# Tuning a Minibinder for a Venturia MYND-Type Protein

The target is a MYND-type domain-containing protein from Venturia, and the sequence shown may be just one domain of it. Its binding site spans a helix and loop near the C-terminus, several strands, and a loop rich in glycine and cysteine.

Target sequence: MAPIRTFDLVLPQGEQGTRALTCALGTLGPNAWFLIRISPPLDQDDAREYSSIAALAVADENPAPSANGNPIFALKNYSENKGYLELLESAGLIRHTGRTIPQGFVQLEMVEVAVPKEELIKICGGCGAWEEVEQPRFSRCKRCKSKNYCSQNCQKDDWKDHKGLCKEGMTEAEVSAAQQARERIVAQSALKDMGFRTIGSNR

The binder has 70 residues and forms two helices joined by a loop.

Starting binder sequence: SLEEEIREFRRAWERFMERFASFLGYARRIKESGEDTDDTVERMLKTLAQFVRELRFLQLMEKYLLRRAQ

Backbone model:
Amino acid sequence: MAPIRTFDLVLPQGEQGTRALTCALGTLGPNAWFLIRISPPLDQDDAREYSSIAALAVADENPAPSANGNPIFALKNYSENKGYLELLESAGLIRHTGRTIPQGFVQLEMVEVAVPKEELIKICGGCGAWEEVEQPRFSRCKRCKSKNYCSQNCQKDDWKDHKGLCKEGMTEAEVSAAQQARERIVAQSALKDMGFRTIGSNR
Amino acid sequence: SLEEEIREFRRAWERFMERFASFLGYARRIKESGEDTDDTVERMLKTLAQFVRELRFLQLMEKYLLRRAQ
Repeated sequence: MAPIRTFDLVLPQGEQGTRALTCALGTLGPNAWFLIRISPPLDQDDAREYSSIAALAVADENPAPSANGNPIFALKNYSENKGYLELLESAGLIRHTGRTIPQGFVQLEMVEVAVPKEELIKICGGCGAWEEVEQPRFSRCKRCKSKNYCSQNCQKDDWKDHKGLCKEGMTEAEVSAAQQARERIVAQSALKDMGFRTIGSNR
Repeated sequence: SLEEEIREFRRAWERFMERFASFLGYARRIKESGEDTDDTVERMLKTLAQFVRELRFLQLMEKYLLRRAQ
């Protein structure tokens, strides 16, 4: 199992000014990409703090994957993330695709994930803890491989939510499609409660 | 620090709520105007499905922070 890939970045941090930070690239799924800051070791315990310091993806579109099967997402490159396209590309986290997609009043750059999948920092689907460098990697769901867990208890706790998605031998494309289908069902119910008709059924 | 993480979560939540409130205002205008064409309802459905995904991610981050606060 590959170790988590880390990057030493110099990032603007609002009122704190520009800071040199050690980071990893993390994901919770399609269109949910995060920059995770990893502190230096704290005292003699060698403990580190892990925190999400930037949400990188805009959630309104599900971009097609690259020809190599690498994830692509629409990068938030404005507001608190201004300048991130160039910074993250030069550091090797993403690659520029040259494509854009409109989202409201902005054009969003489409970027390809340049970090190998096994080197991404993962989150526990049960409790939300990030993986830690220099510690064993989280266990994956054996059936679908789409969820990661810090413990069997966390996996059991998540099963009620996960069971509707989980199927043996799913590809990443199948996981993404199943997640979108579940979310669409919830969204249809909410839209119906707002007084709108259901699309895709007999009208 | 935990305080910094809480501030970033609060900002993320606030941005989500602003975008969601804007969506709700749009949906209300469409309903009141009677302009709910199939294309418009489908676009609203896709947007809302993405909000559902974002909410789940925010809820997971909230769990993480509550665990950290113990």

All structures and binding outcomes here are computed rather than measured. Each variant is made from, and compared with, the working design, meaning the best so far. Residues belong to the binder unless labelled as the target's.

## R15M and R56Q

Would the R15M/R56Q variant be expected to outcompete the starting design for the target?

Result: No, it is predicted to lose. M15 packs against target E80 and removes a positive charge near target K76. Q56 hydrogen-bonds to target Q179, shedding both the arginine's like-charge neighbours and its salt bridge to target D161. Relieving repulsion is apparently not enough, though neither mutation can be blamed alone. The starting sequence remains the working design.

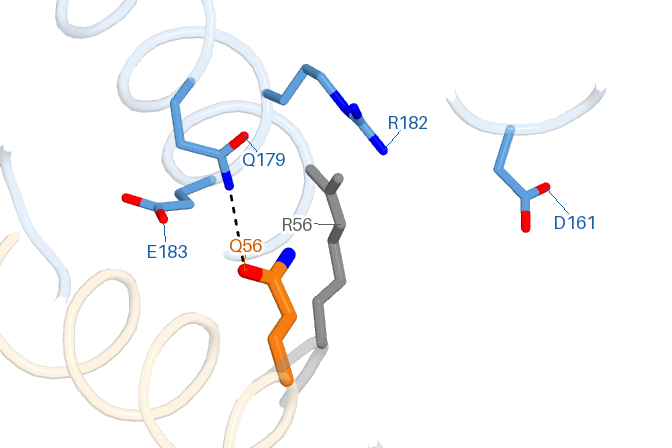
R56Q near target D161, Q179, R182 and E183, with the old side chain gray, the new one orange and target residues blue. The close-ups each come from a single predicted structure, whose polar contacts are dashed; the text follows the consensus of the predictions, so the two can differ.

## Y26W, R53H and Y64N

Which word fits the predicted binding of the Y26W/R53H/Y64N variant: stronger or weaker?

Result: Stronger. R53 lies against target P30 and forms a salt bridge with target E183. The more compact H53 hydrogen-bonds to that glutamate and to the target N31 backbone. N64 gives up the tyrosine's contact with target A129 but gains a backbone-to-backbone hydrogen bond with target C127. Position 26 makes no lasting contact before or after. The new hydrogen bonds may explain the gain, and all three mutations enter the working design.

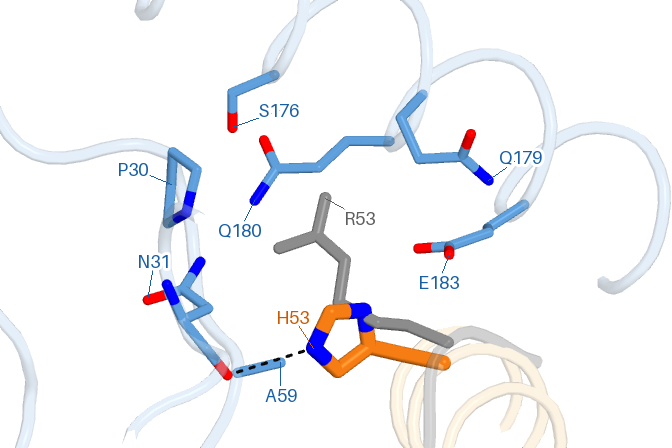
R53H among target P30, N31, A59 and E183.

## S1T, L45M and K63H

What do S1T, L45M and K63H do to predicted affinity?

Result: They reduce it sharply, and no reliable bound structure emerges. In the working design, S1 hydrogen-bonds through its backbone to target E49, L45 nestles against target R184, A187 and Q188, and K63 bonds to the target G126 backbone. Flexible methionine may fit the target helix less well than branched leucine, but its effect is not isolated.

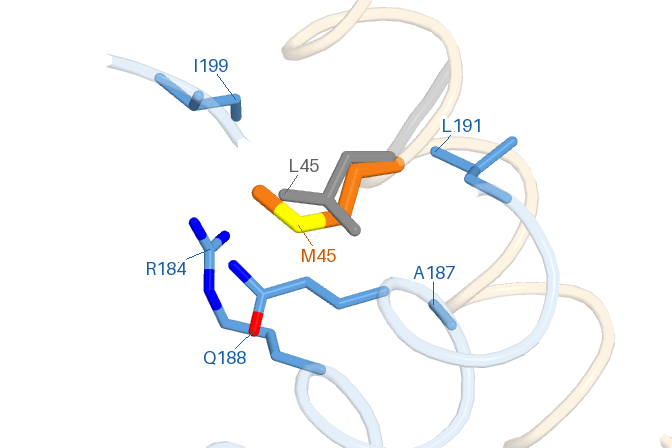
L45M beside target R184, A187, Q188 and L191.

## K46R and R67Y

Is the binder predicted to bind better with K46R and R67Y?

Result: No, worse. K46 only grazes target E61, whereas R46 forms a salt bridge with it. Y67 loses the arginine's packing against target C127, and Q50 and H53 lose hydrogen bonds to the target backbone. These losses seem to outweigh the added charge pair.

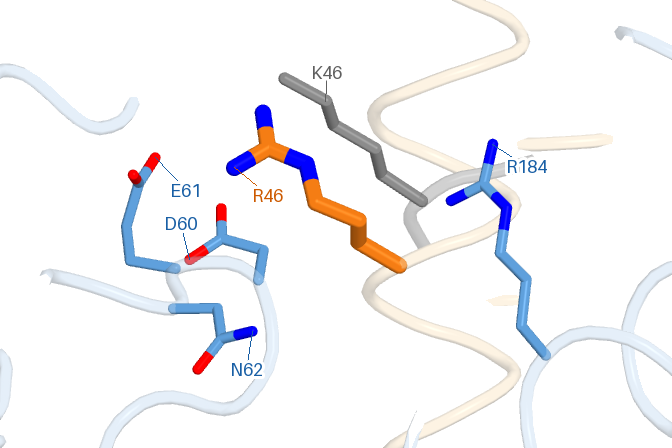
K46R near target D60, E61, N62 and R184.

## V52Q and F57D

Would the V52Q/F57D variant be expected to outcompete the working design?

Result: No, it is predicted to lose by a wide margin and cannot be placed on the target with confidence. V52 normally rests on target E183, V186 and A187, and F57 on target L28, A32 and F34. Putting an amide and a negative charge against these largely nonpolar patches probably sacrifices hydrophobic packing.

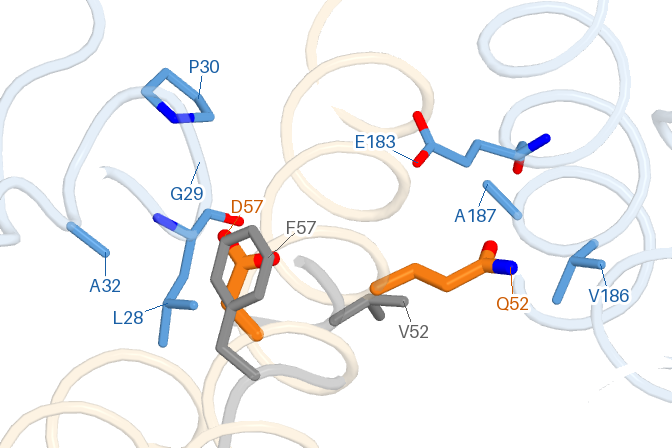
V52Q and F57D with target L28, A32, E183, V186 and A187.

## M44I and R56K

Is modelled binding stronger or weaker with M44I and R56K?

Result: Neither; it is about equal. I44 covers target L191 and F196 as methionine does, suggesting that either hydrophobic side chain serves. K56 drops the arginine's contact with target Q179 and its salt bridge, which in the working design is to target E183. New packing by V41 and L48 may compensate. The working design is unchanged.

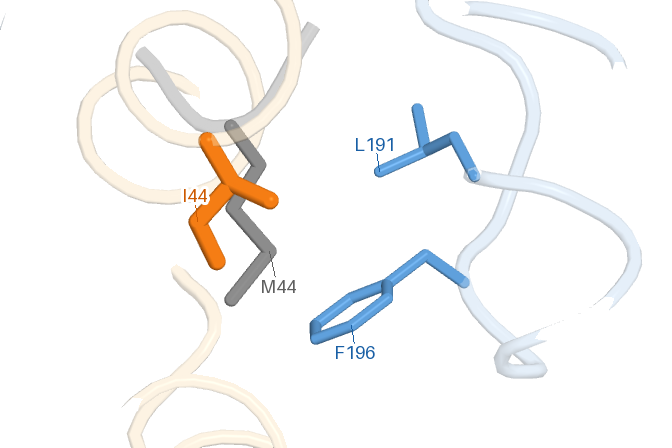
M44I beside target L191 and F196.

## E5S, Q50Y and V52R

What happens to computed affinity with E5S, Q50Y and V52R?

Result: It falls steeply, leaving no trustworthy model of the complex. Beforehand, E5 touches target S51, Q50 hydrogen-bonds to the target A59 backbone, and V52 sits against the target helix. A long, charged arginine plausibly fits poorly beside target V186 and A187, although the other mutations may contribute.

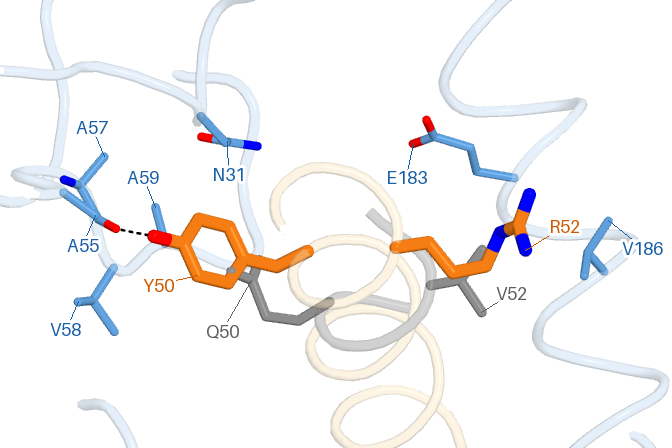
Q50Y and V52R with target V58, A59, E183 and V186.

## Q50E, L60M and R68K

Does predicted binding improve with Q50E, L60M and R68K?

Result: No, it worsens. E50 loses the glutamine's hold on target V58 and A59, perhaps because a carboxylate cannot donate a hydrogen bond. M60 meets target G125 in place of leucine's partners, target L28, C127 and G128. Position 68 goes from marginal contact to no steady contact, and H53 loses its bond to target N31.

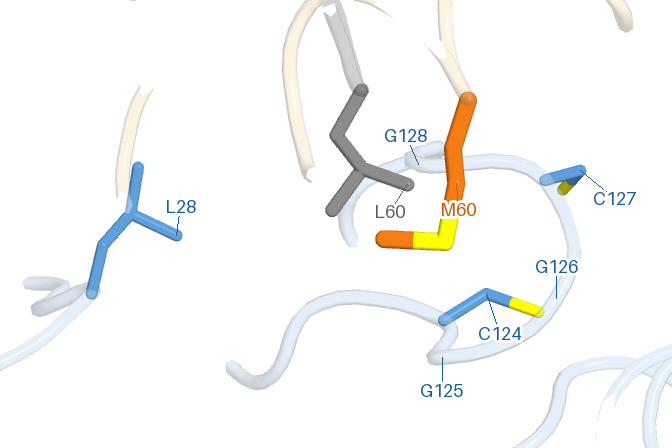
L60M beside target L28 and the target loop from C124 to G128.

## V52M and R67Q

In a modelled competition, would the V52M/R67Q variant beat the working design?

Result: No, plausibly it would lose. M52 keeps valine's contacts with target V186 and A187 but not target E183, while nearby L48 loses target A190. Q67 only brushes target C127, where arginine packs. Size may matter at position 52 as well as hydrophobicity, though the loss at 67 could also be responsible.

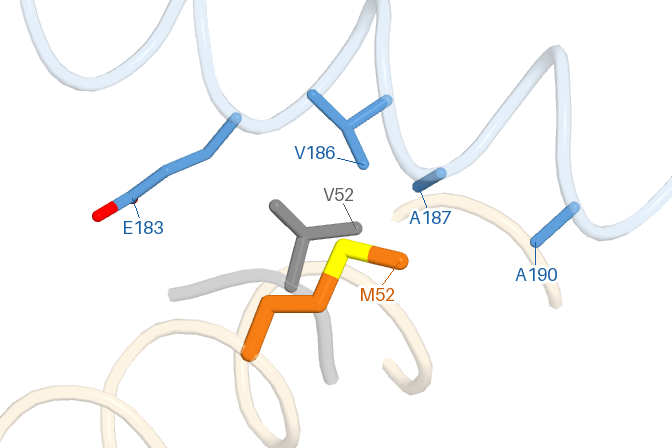
V52M among target E183, V186, A187 and A190.

## K31I and L60T

Stronger or weaker: how is the K31I/L60T variant predicted to bind?

Result: Far weaker, with no dependable binding arrangement. K31 lies along target G195 and F196 and hydrogen-bonds to the glycine's backbone, which an isoleucine side chain cannot do. Threonine is shorter and more polar than L60, which reaches target L28, C127 and G128. The variant may loosen separate anchors at once.

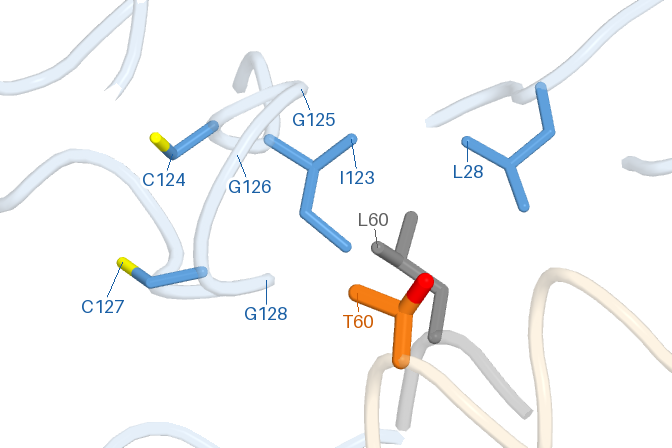
L60T near target L28, I123, C127 and G128.

## E5D, I30Y and K31R

What do E5D, I30Y and K31R do to expected affinity?

Result: They reduce it greatly. D5 hydrogen-bonds to target S51, which E5 simply touches, but sits near the like charge of target E49. R31 moves the lysine's hydrogen bond from the backbone of target G195 to that of target M194. Y30 loses a faint contact with target F196, and D36 also stops packing there. Repulsion and a disturbed fit around that ring may both contribute.

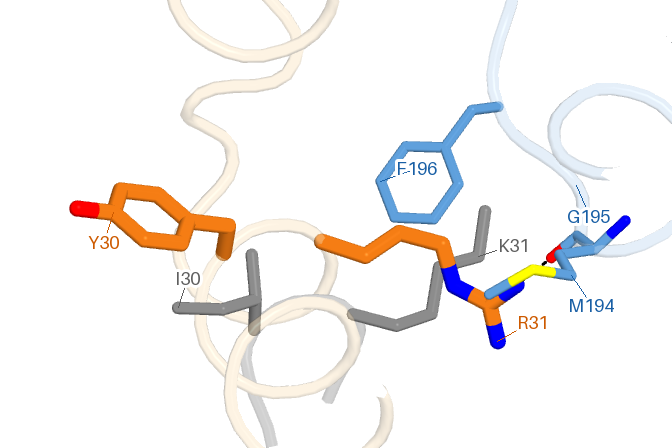
K31R and I30Y with target M194, G195 and F196.

## D36S, T37W and D38W

Is the binder expected to hold the target better with D36S, T37W and D38W?

Result: No, much worse. D36 and D38 each form a salt bridge with target R197, and neither replacement can. S36 merely skims target F196, W37 finds no steady partner, and W38 leans on target I199. Aromatic bulk appears to be a poor substitute for complementary charge here.

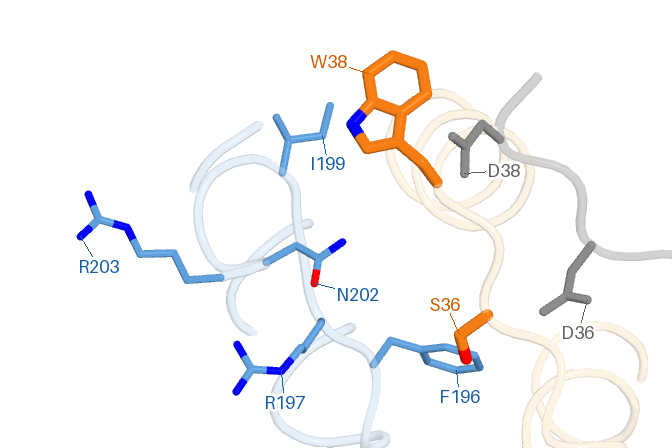
D38W and D36S near target F196, R197, I199 and R203.

## E8T and R15N

Would the E8T/R15N variant be expected to outcompete the working design?

Result: Yes, it is predicted to win. E8 has no steady partner, but T8 packs against target I53. R15 lies on target E80, whereas N15 meets target A55 and hydrogen-bonds to the target A57 backbone. The binder shifts, bringing R11, A12 and R19 onto target I53, F34 and V58 respectively, while S1, E5 and L24 lose contacts. Shorter, uncharged side chains may let the first helix settle against the target's strands. Both mutations join the working design.

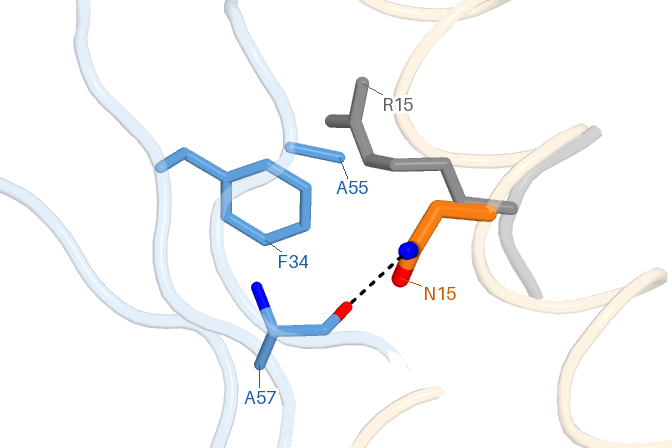
R15N with target F34, A55 and A57, the old binder overlaid on the new pose.

## E3R, V41S and R43K

Which describes computed binding with E3R, V41S and R43K: stronger or weaker?

Result: Weaker. Position 3 stays out of contact, and K43 gains a salt bridge to target E61 that R43 lacks. S41 still touches target I199, but offers less nonpolar surface than valine. Looser hydrophobic packing is a possible cause, since D36 also loses target F196 and L48 loses target A190.

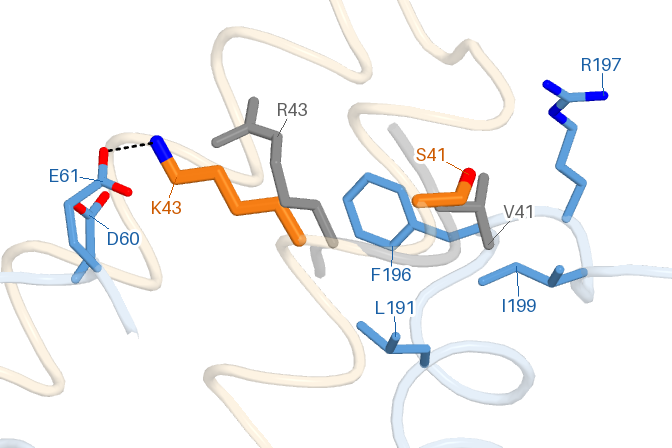
V41S and R43K with target E61, L191, F196 and I199.

## E4P and N15L

How do E4P and N15L affect predicted affinity?

Result: They reduce it. P4 loses the glutamate's salt bridge to target R37. L15 leaves target A55 and A57 for target E80, and the binder shifts, undoing the packing of R11, A12 and R19. Leucine cannot make asparagine's side-chain hydrogen bond and proline can disturb a helix, so either could unseat this segment.

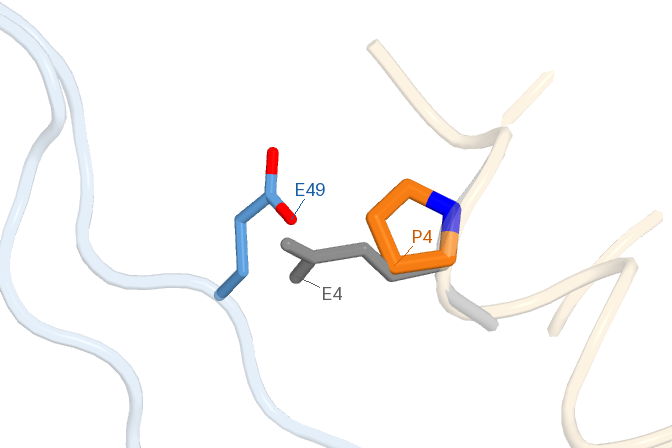
E4P near target E49, the old binder overlaid on the new pose.

## R11L, L45F and L60N

Does the binder bind better, by prediction, with R11L, L45F and L60N?

Result: No, far worse, and its position on the target becomes uncertain. In the working design, R11 hydrogen-bonds to the target I53 backbone, L45 fits among target R184, A187, Q188 and L191, and L60 covers target G126 and C127. Leucine cannot supply that bond, phenylalanine may be too bulky, and asparagine may be too polar. None is kept.

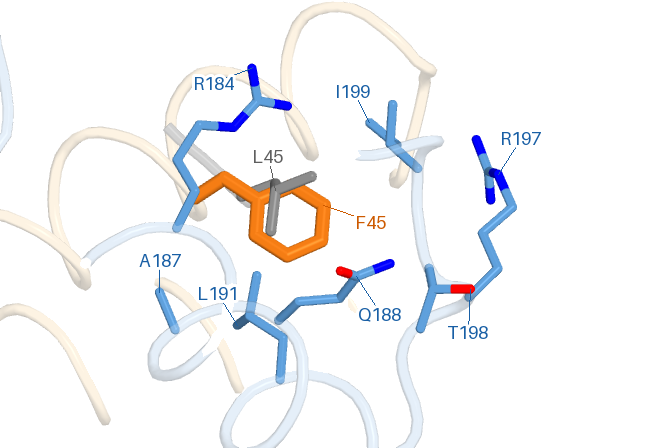
L45F beside target R184, A187, Q188 and L191.

## The final design

The best design carries E8T, R15N, Y26W, R53H and Y64N. It is predicted to bind far better than the start, with a confidently modelled interface.

Final binder sequence: SLEEEIRTFRRAWENFMERFASFLGWARRIKESGEDTDDTVERMLKTLAQFVHELRFLQLMEKNLLRRAQ

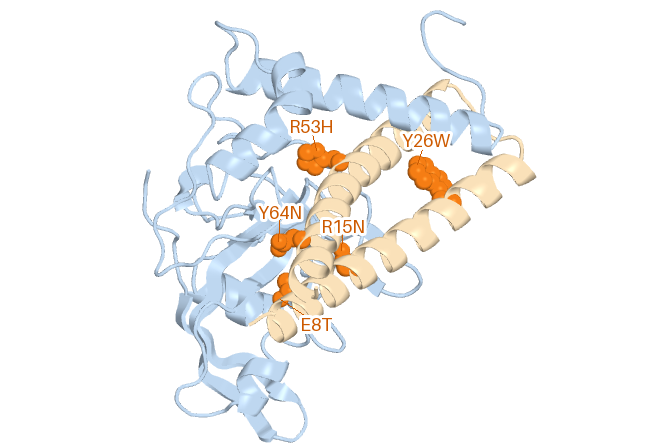
The final complex, with the target pale blue, the binder pale orange and side chains that differ from the start as orange spheres.

## What this target wants

The predictions favor a hydrophobic face on the second helix. V41, M44, L45, L48 and V52 cover the target's C-terminal helix and loop, with isoleucine apparently tolerated at 44. F57, L60 and M61 cover target L28 and the cysteine-containing loop.

Around this face, they favor lysine at 31 for the target G195 backbone, acidic residues at 36 and 38 near target R197, histidine at 53 for target E183, and asparagine at 64 beside target C127. On the first helix, the small, neutral pair T8 and N15 suits the target's strands, supported by E4 and R11.

They argue against polar replacements on the hydrophobic face, larger side chains at 52, methionine or leucine at 15, and replacing L45 or L60. An added salt bridge to target E61 does not ensure a gain. Because every variant combines mutations, these preferences for single positions remain inferences.